Engineer: What surface does this nanobody cover on its target, an RNase A-like domain-containing protein from Enterobacter?

Target sequence: MRTRLTNRPTLSGSSTFYNRHIAEDAISRALKFNASYIRNWAKTARSGSKLNIDFFAGKEIGFGIESATGPIIKSHKLRVVLELQFYNNKPYYVLTAFPVLR

Starting nanobody: QVQLQESGGGLVQAGDSLRLSCAASGRTSSIVLMGWFRQAPGKEREFVAGILTKTGNTHYADFVKGRFTISRDNVKNTVYLQMNSLKPEDTAVYYCAAKRLSYGYSDGGSLDYWGQGTQVTVSS

The predicted pose of the binder on its target:
Amino acid sequence: MRTRLTNRPTLSGSSTFYNRHIAEDAISRALKFNASYIRNWAKTARSGSKLNIDFFAGKEIGFGIESATGPIIKSHKLRVVLELQFYNNKPYYVLTAFPVLR
Amino acid sequence: QVQLQESGGGLVQAGDSLRLSCAASGRTSSIVLMGWFRQAPGKEREFVAGILTKTGNTHYADFVKGRFTISRDNVKNTVYLQMNSLKPEDTAVYYCAAKRLSYGYSDGGSLDYWGQGTQVTVSS
């Protein structure tokens, strides 16, 4: 199952993607899968609004930890955070993205 | 605030071994993960191996297949990568990197500190 848009709270942890290609591919897939929702959000939200997208990438994309003494957790999911800049119909931007561990 | 210095790179023949070192200095108390990435000519930087600084638990990229071992000197804040059975495909600049523990996912999905890199060249 692919996780779409989420109201999930911000996760704690330190994580990394394995490389830039994996990160860019996962982000692109997350955005394409959610394209209709993102378009509606961009039309209705105020400038400066943020949208969190949690997405199951379908493969291992990175890893991280949730505490200094906890286990290494391999990740198959990411969060993409978009920011809407409402001016002259400018598109949204990817503010940040990272592997999520739960 | 954290400086990472790699050493140990060089030119070797296929099948040879090398040991890379990475010394961390500065404000290292918040570092929870250290590891190695590599960048071959014309390719993107990619994960090789990582080690947790508190527990010593390790994680390796699939291509390593037991040929490389990451370890840490608990006293010196130094991480090592023992590379055995080297192949020409392992030719790359090897970078040491580190990540600090933070509330939330700071700086997105990348490491916080990076070394300058050390060249490893494996001839056939």

Analyst: CDR3 follows the target's loop and strand from Leu11 to Phe17, CDR1 and CDR2 cover its hydrophobic Phe63, Ile65 and Ile72, and the framework reaches its Tyr18, Arg20 and His21. Numbering is sequential, not by an antibody scheme. Every structure and binding change here is computed, with no confirming measurement.

Engineer: The first trial is K99Q+Y105V, in CDR3. Lys99 meets target Ser14 and Ser15, while Tyr105 spans those, Leu11 and Phe98. Does it improve predicted binding?

Analyst: No, it makes it much worse, with no reliable bound structure. Valine probably cannot cover what the ring does, though either substitution could be responsible.

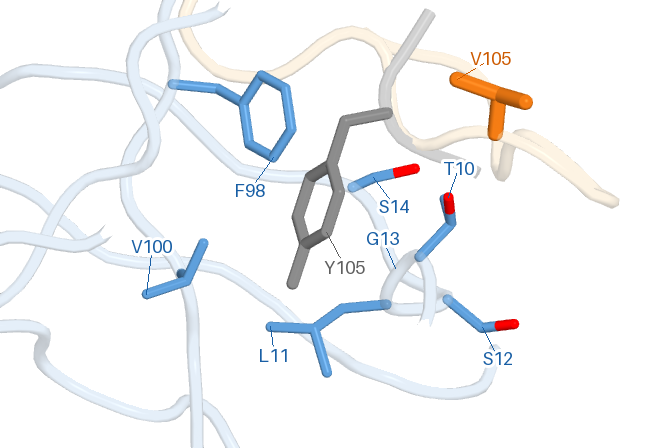
Y105V overlaid on the parent's pose near target Leu11, Ser14 and Phe98, with the old side chain gray, the new orange and target residues blue. Throughout, dashed lines are the polar contacts of just the one model drawn; the text goes by what most predictions agree on, which may be fewer bonds.

Engineer: In L33N+L101V, CDR1's Leu33 rests against target Phe63, and CDR3's Leu101 grazes target Ser14, Ser67 and Ala68. Is predicted binding up, down or flat?

Analyst: Far down, with the placement uncertain. Polar asparagine may suit the hydrophobic patch poorly, and valine has less reach.

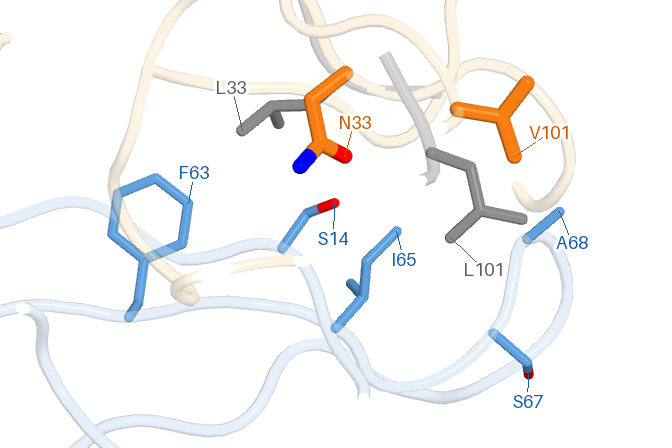
L33N+L101V overlaid on the parent's pose near target Phe63, Ile65 and Ala68.

Engineer: With T55S+Y103L, CDR2's Thr55 contacts target Thr69, and CDR3's Tyr103 brushes target Ser12. Say whether this raises predicted binding.

Analyst: It doesn't; it lowers it, leaving no dependable arrangement. Losing threonine's methyl might loosen the contact with Thr69.

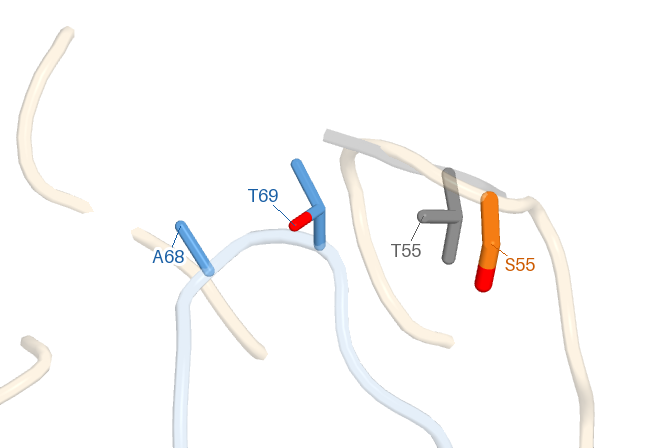
T55S beside target Ala68 and Thr69.

Engineer: G104V+Y105L replaces Gly104, which skims target Leu11 to Gly13, and Tyr105. Does it disrupt the modelled association?

Analyst: Yes, severely, and no clear complex emerges. Again an aliphatic group replaces the ring, though valine may also restrict the loop.

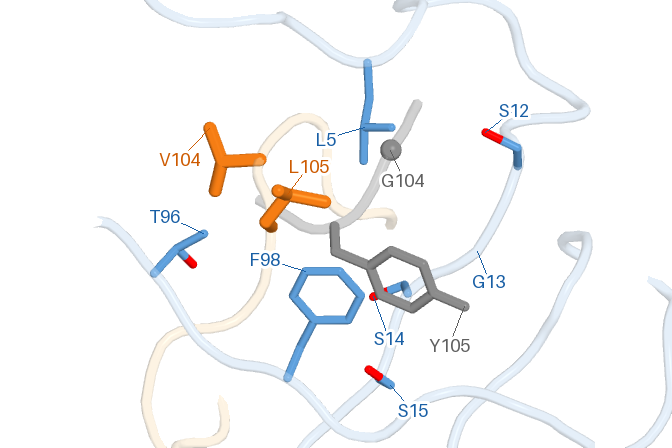
G104V+Y105L near target Gly13, Ser14 and Phe98.

Engineer: N57S+K99M changes CDR2's Asn57, just reaching target Ile72, and Lys99, against target Ser14 and Ser15. Does predicted binding survive intact?

Analyst: Yes, and it improves, so this becomes the parent sequence. Ser57 still grazes Ile72, while Met99 keeps both serines and adds target Ile65, plausibly because it is long and nonpolar. The binder shifts, and its Gly109 loses backbone hydrogen bonds to target Thr16 and Phe17.

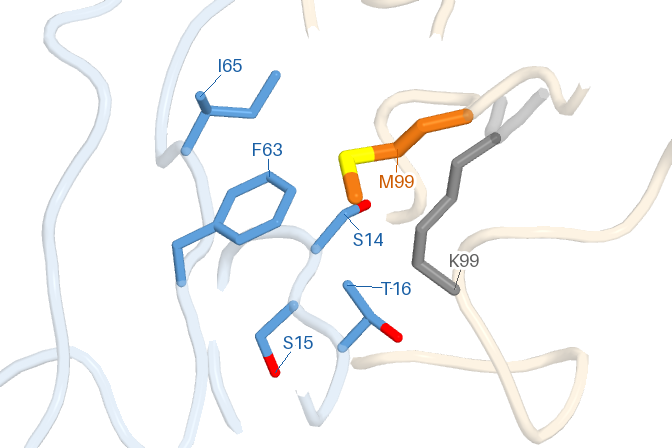
K99M beside target Ser14, Ser15 and Ile65.

Engineer: In this parent, Tyr103 has no steady contact and Tyr105 leans on target Phe98. Is Y103G+Y105F predicted to bind less or more avidly?

Analyst: About equally, so the parent stays. In a shifted pose, Phe105 covers target Leu11, Gly13 to Ser15 and Phe98, and Gly103 brushes target Ser12. The ring at 105 appears to matter more than its hydroxyl.

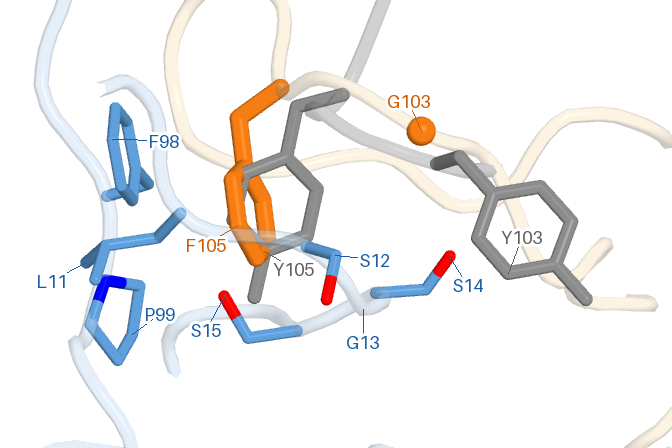
Y103G+Y105F near target Leu11, Ser12 and Phe98.

Engineer: For L33F+L111Q, Leu33 now lightly touches target Phe63 and Ile72, and CDR3's Leu111 has no lasting contact. Does predicted binding improve?

Analyst: No, it gets far worse, without a trustworthy pose. Phenylalanine may crowd the patch, or glutamine may unsettle CDR3.

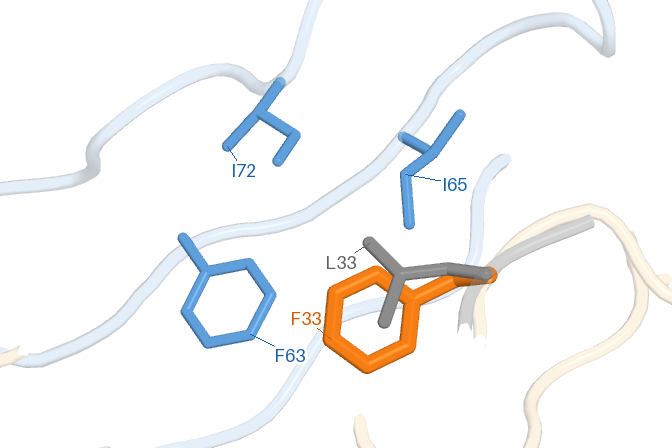
L33F facing target Phe63, Ile65 and Ile72.

Engineer: In H59F+S106L, CDR2's His59 hydrogen-bonds to target Tyr18 and lies against target Phe63, Ile72 and Lys74. CDR3's Ser106 has no steady partner. Up, down or flat?

Analyst: Sharply down in the prediction, with no settled complex. Phenylalanine cannot make that hydrogen bond, a likely cost, though Leu106 may contribute.

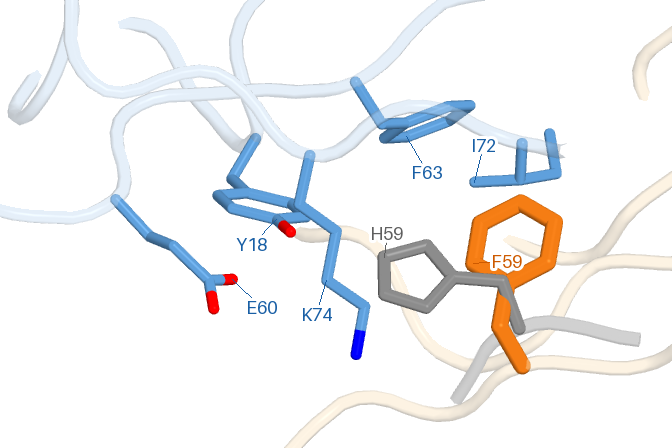
H59F among target Tyr18, Phe63, Ile72 and Lys74.

Engineer: L33H+L101N changes Leu33, at the patch, and Leu101, now nestled against target Gly13 and Ile65 to Ser67. Say whether it raises predicted binding.

Analyst: It doesn't; it lowers it greatly, and the docking is uncertain. Both positions turn polar near hydrophobic surface, which probably weakens packing.

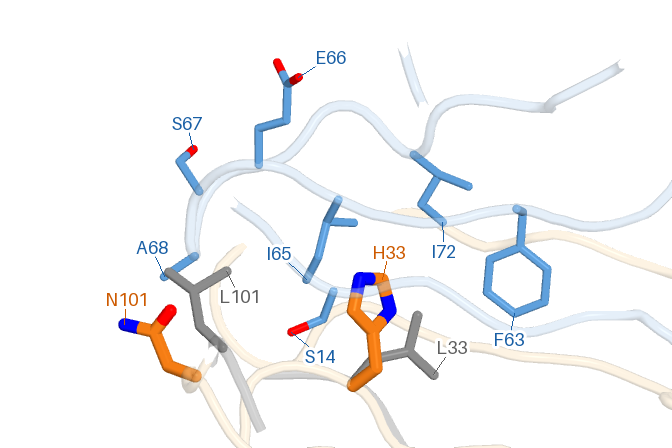
L33H+L101N overlaid on the parent's pose near target Phe63, Ile65 and Ser67.

Engineer: L52R+L101E replaces Leu101 and CDR2's Leu52, which covers target Ile65 and Ile72. Does it disrupt the modelled association?

Analyst: Yes, badly. The binder shifts, and Arg52 keeps both isoleucines while hydrogen-bonding to the target backbone at Ser67, Ala68 and Gly70. Glu101, however, only skims target Ser14 and Ala68. The new bonds apparently cannot repay lost packing and the cost of burying charge.

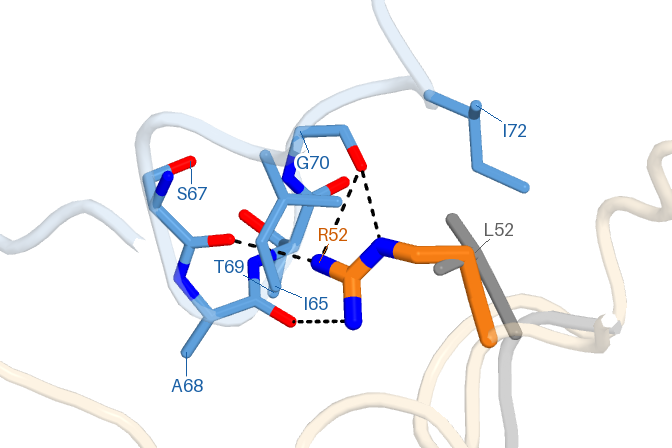
L52R near target Ile65, Ser67, Ala68, Gly70 and Ile72.

Engineer: L101E+G109S pairs that same Leu101 substitution with one at Gly109, now without steady contact. Does predicted binding survive intact?

Analyst: No, it weakens greatly. Glu101 only grazes target Ser14, Ser109 brushes target Ser15 and Thr16, and binder Tyr105 leaves target Phe98. Glutamate is the suspect common to both trials, perhaps repelled by target Glu66.

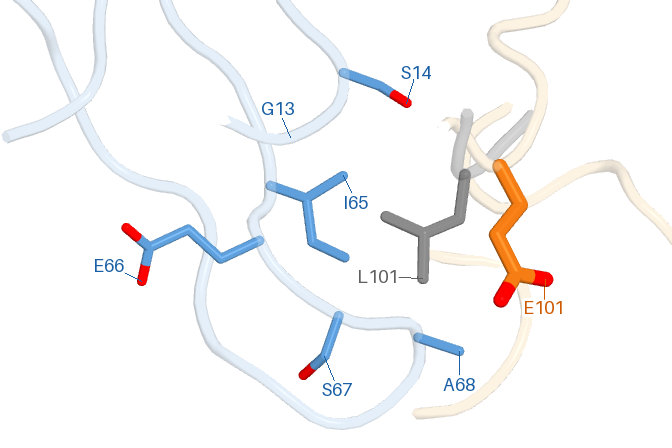
L101E near target Ser14, Ile65 and Glu66.

Engineer: In CDR3, Gly108 has no stable contact, and Ser110 hydrogen-bonds to the backbone of target Ser15. Is G108S+S110G predicted to bind less or more avidly?

Analyst: More avidly, and it becomes the parent. Gly110 bonds to Ser15 backbone to backbone, Ser108 stays free, and binder Tyr103 settles against target Ser12 and Gly13. Glycine may let the main chain approach the strand more easily.

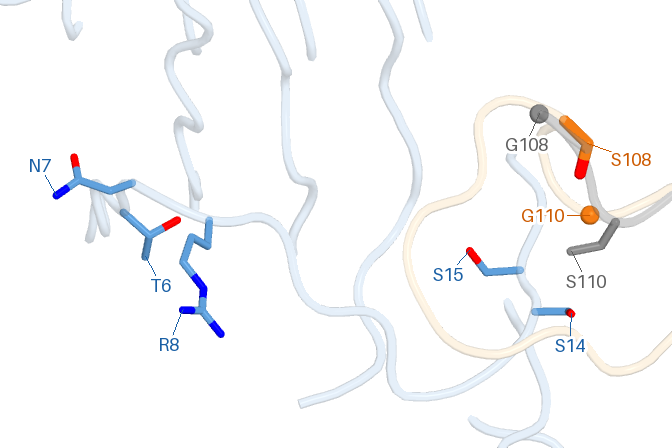
G108S+S110G near target Arg8, Ser14 and Ser15.

Engineer: Besides those contacts, Tyr103 now hydrogen-bonds to the backbone of target Glu66, and CDR3's Asp107 grazes target Thr96. Does Y103R+D107S improve predicted binding?

Analyst: Yes, and both carry forward. Arg103 merely brushes target Ser12 and Ser107 has no steady contact, but binder Ser102 gains a backbone hydrogen bond with target Gly13. The benefit may come from a better-seated loop; the side-chain contacts don't explain it.

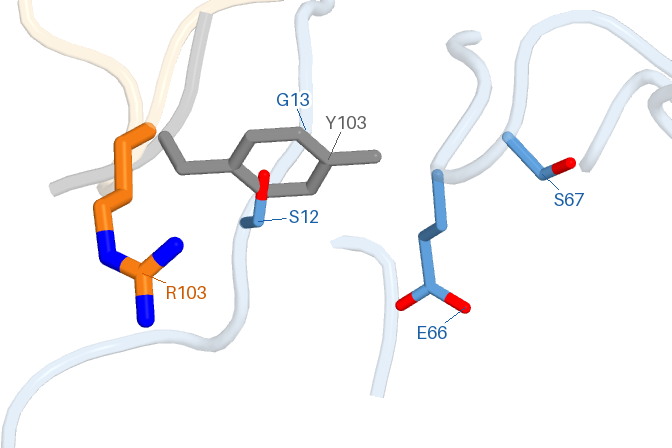
Y103R near target Ser12, Gly13 and Glu66.

Engineer: In I31T+S102P, CDR1's Ile31 lacks a steady contact, while Ser102's backbone bonds to target Gly13 and Ser14. Up, down or flat?

Analyst: Predicted binding is down. Neither new residue holds the target. Proline lacks an amide hydrogen to donate, which may contribute.

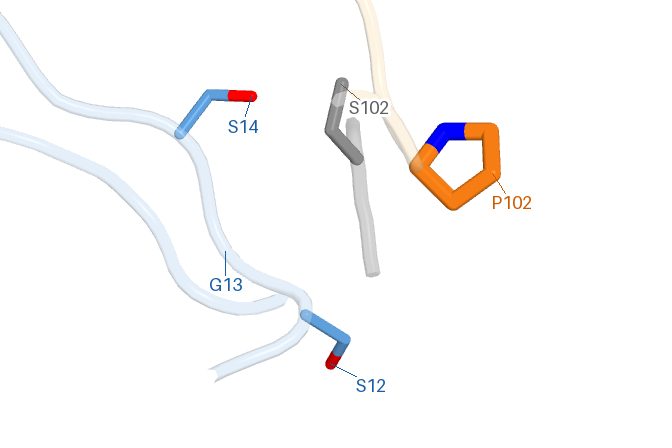
S102P beside target Ser12, Gly13 and Ser14.

Engineer: V32A+S102P replaces Ser102 again, along with CDR1's Val32, which touches target Ile65 and Ala68. Say whether it raises predicted binding.

Analyst: It doesn't; binding is flat, and the parent stays. Ala32 keeps only Ala68, and Pro102 grazes Gly13. Binder Leu33 gains target Ile72 and binder Gly110 bonds to target Ser14, possibly compensating. Proline's cost therefore seems to depend on context.

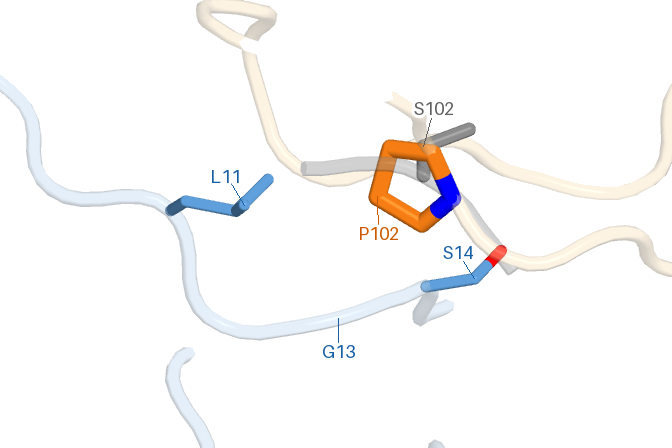
S102P near target Leu11, Gly13 and Ser14.

Engineer: With L101F+G109Q, Leu101 still meets target Gly13 and Ile65 to Ser67, and Gly109 skims target Ser15 and Thr16. Is the modelled association disrupted?

Analyst: Yes, it weakens. Phe101 keeps leucine's partners and Gln109 brushes Ser15, but binder Leu52 and Met99 lose target Ile65, and binder Lys54 loses target Ala68. The ring may wedge its neighbours away.

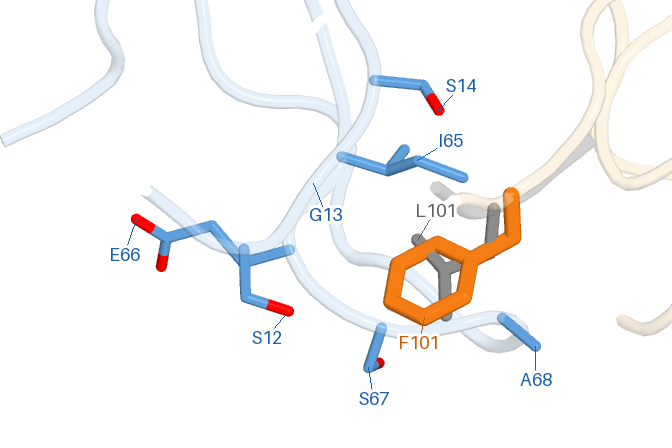
L101F near target Gly13, Ile65, Glu66 and Ser67.

Engineer: L52W+R103H replaces Leu52, against target Ile65 and Ile72, and Arg103, at the fringe of target Ser12. Does predicted binding survive intact?

Analyst: No, it falls steeply, with no credible bound arrangement. Tryptophan may be too bulky here, though histidine's share is unknown.

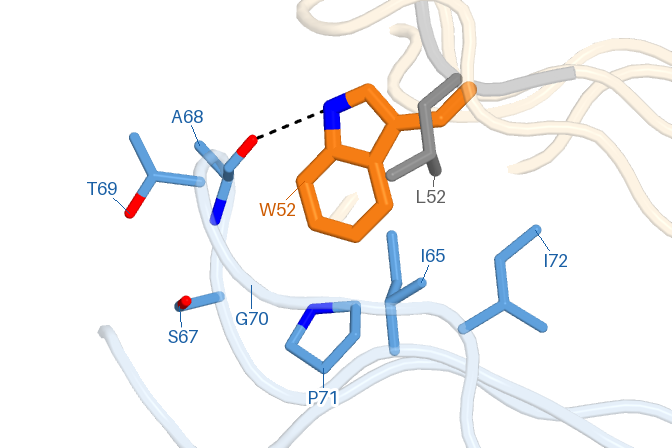
L52W near target Ile65, Ala68 and Ile72.

Engineer: Which design comes out best?

Analyst: The one carrying N57S+K99M+Y103R+D107S+G108S+S110G, predicted to bind far better than the start, with a well-defined interface: QVQLQESGGGLVQAGDSLRLSCAASGRTSSIVLMGWFRQAPGKEREFVAGILTKTGSTHYADFVKGRFTISRDNVKNTVYLQMNSLKPEDTAVYYCAAMRLSRGYSSSGGLDYWGQGTQVTVSS

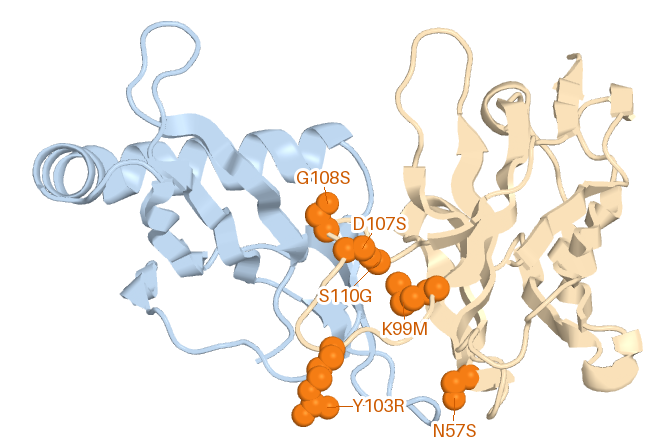
The final complex, with the target pale blue, the binder pale orange and side chains that differ from the start as orange spheres.

Engineer: What does this target want from a binder?

Analyst: The predictions favor moderately sized nonpolar side chains around target Phe63, Ile65 and Ile72: leucine at binder positions 33, 52 and 101, and methionine at 99. They favor keeping a hydrogen-bonding histidine at 59 for target Tyr18, and an aromatic ring at 105 for target Phe98. Along target Gly13 to Ser15, they favor backbone pairing, supplied by binder Ser102 and Gly110. Binder Glu44 and Phe47, never varied, hold the target's Tyr18 to His21 region.

They disfavor polar, charged or bulkier replacements for those leucines, and aliphatic residues at 105, even though some such variants add hydrogen bonds. Since every trial pairs substitutions, each single-position preference remains an inference.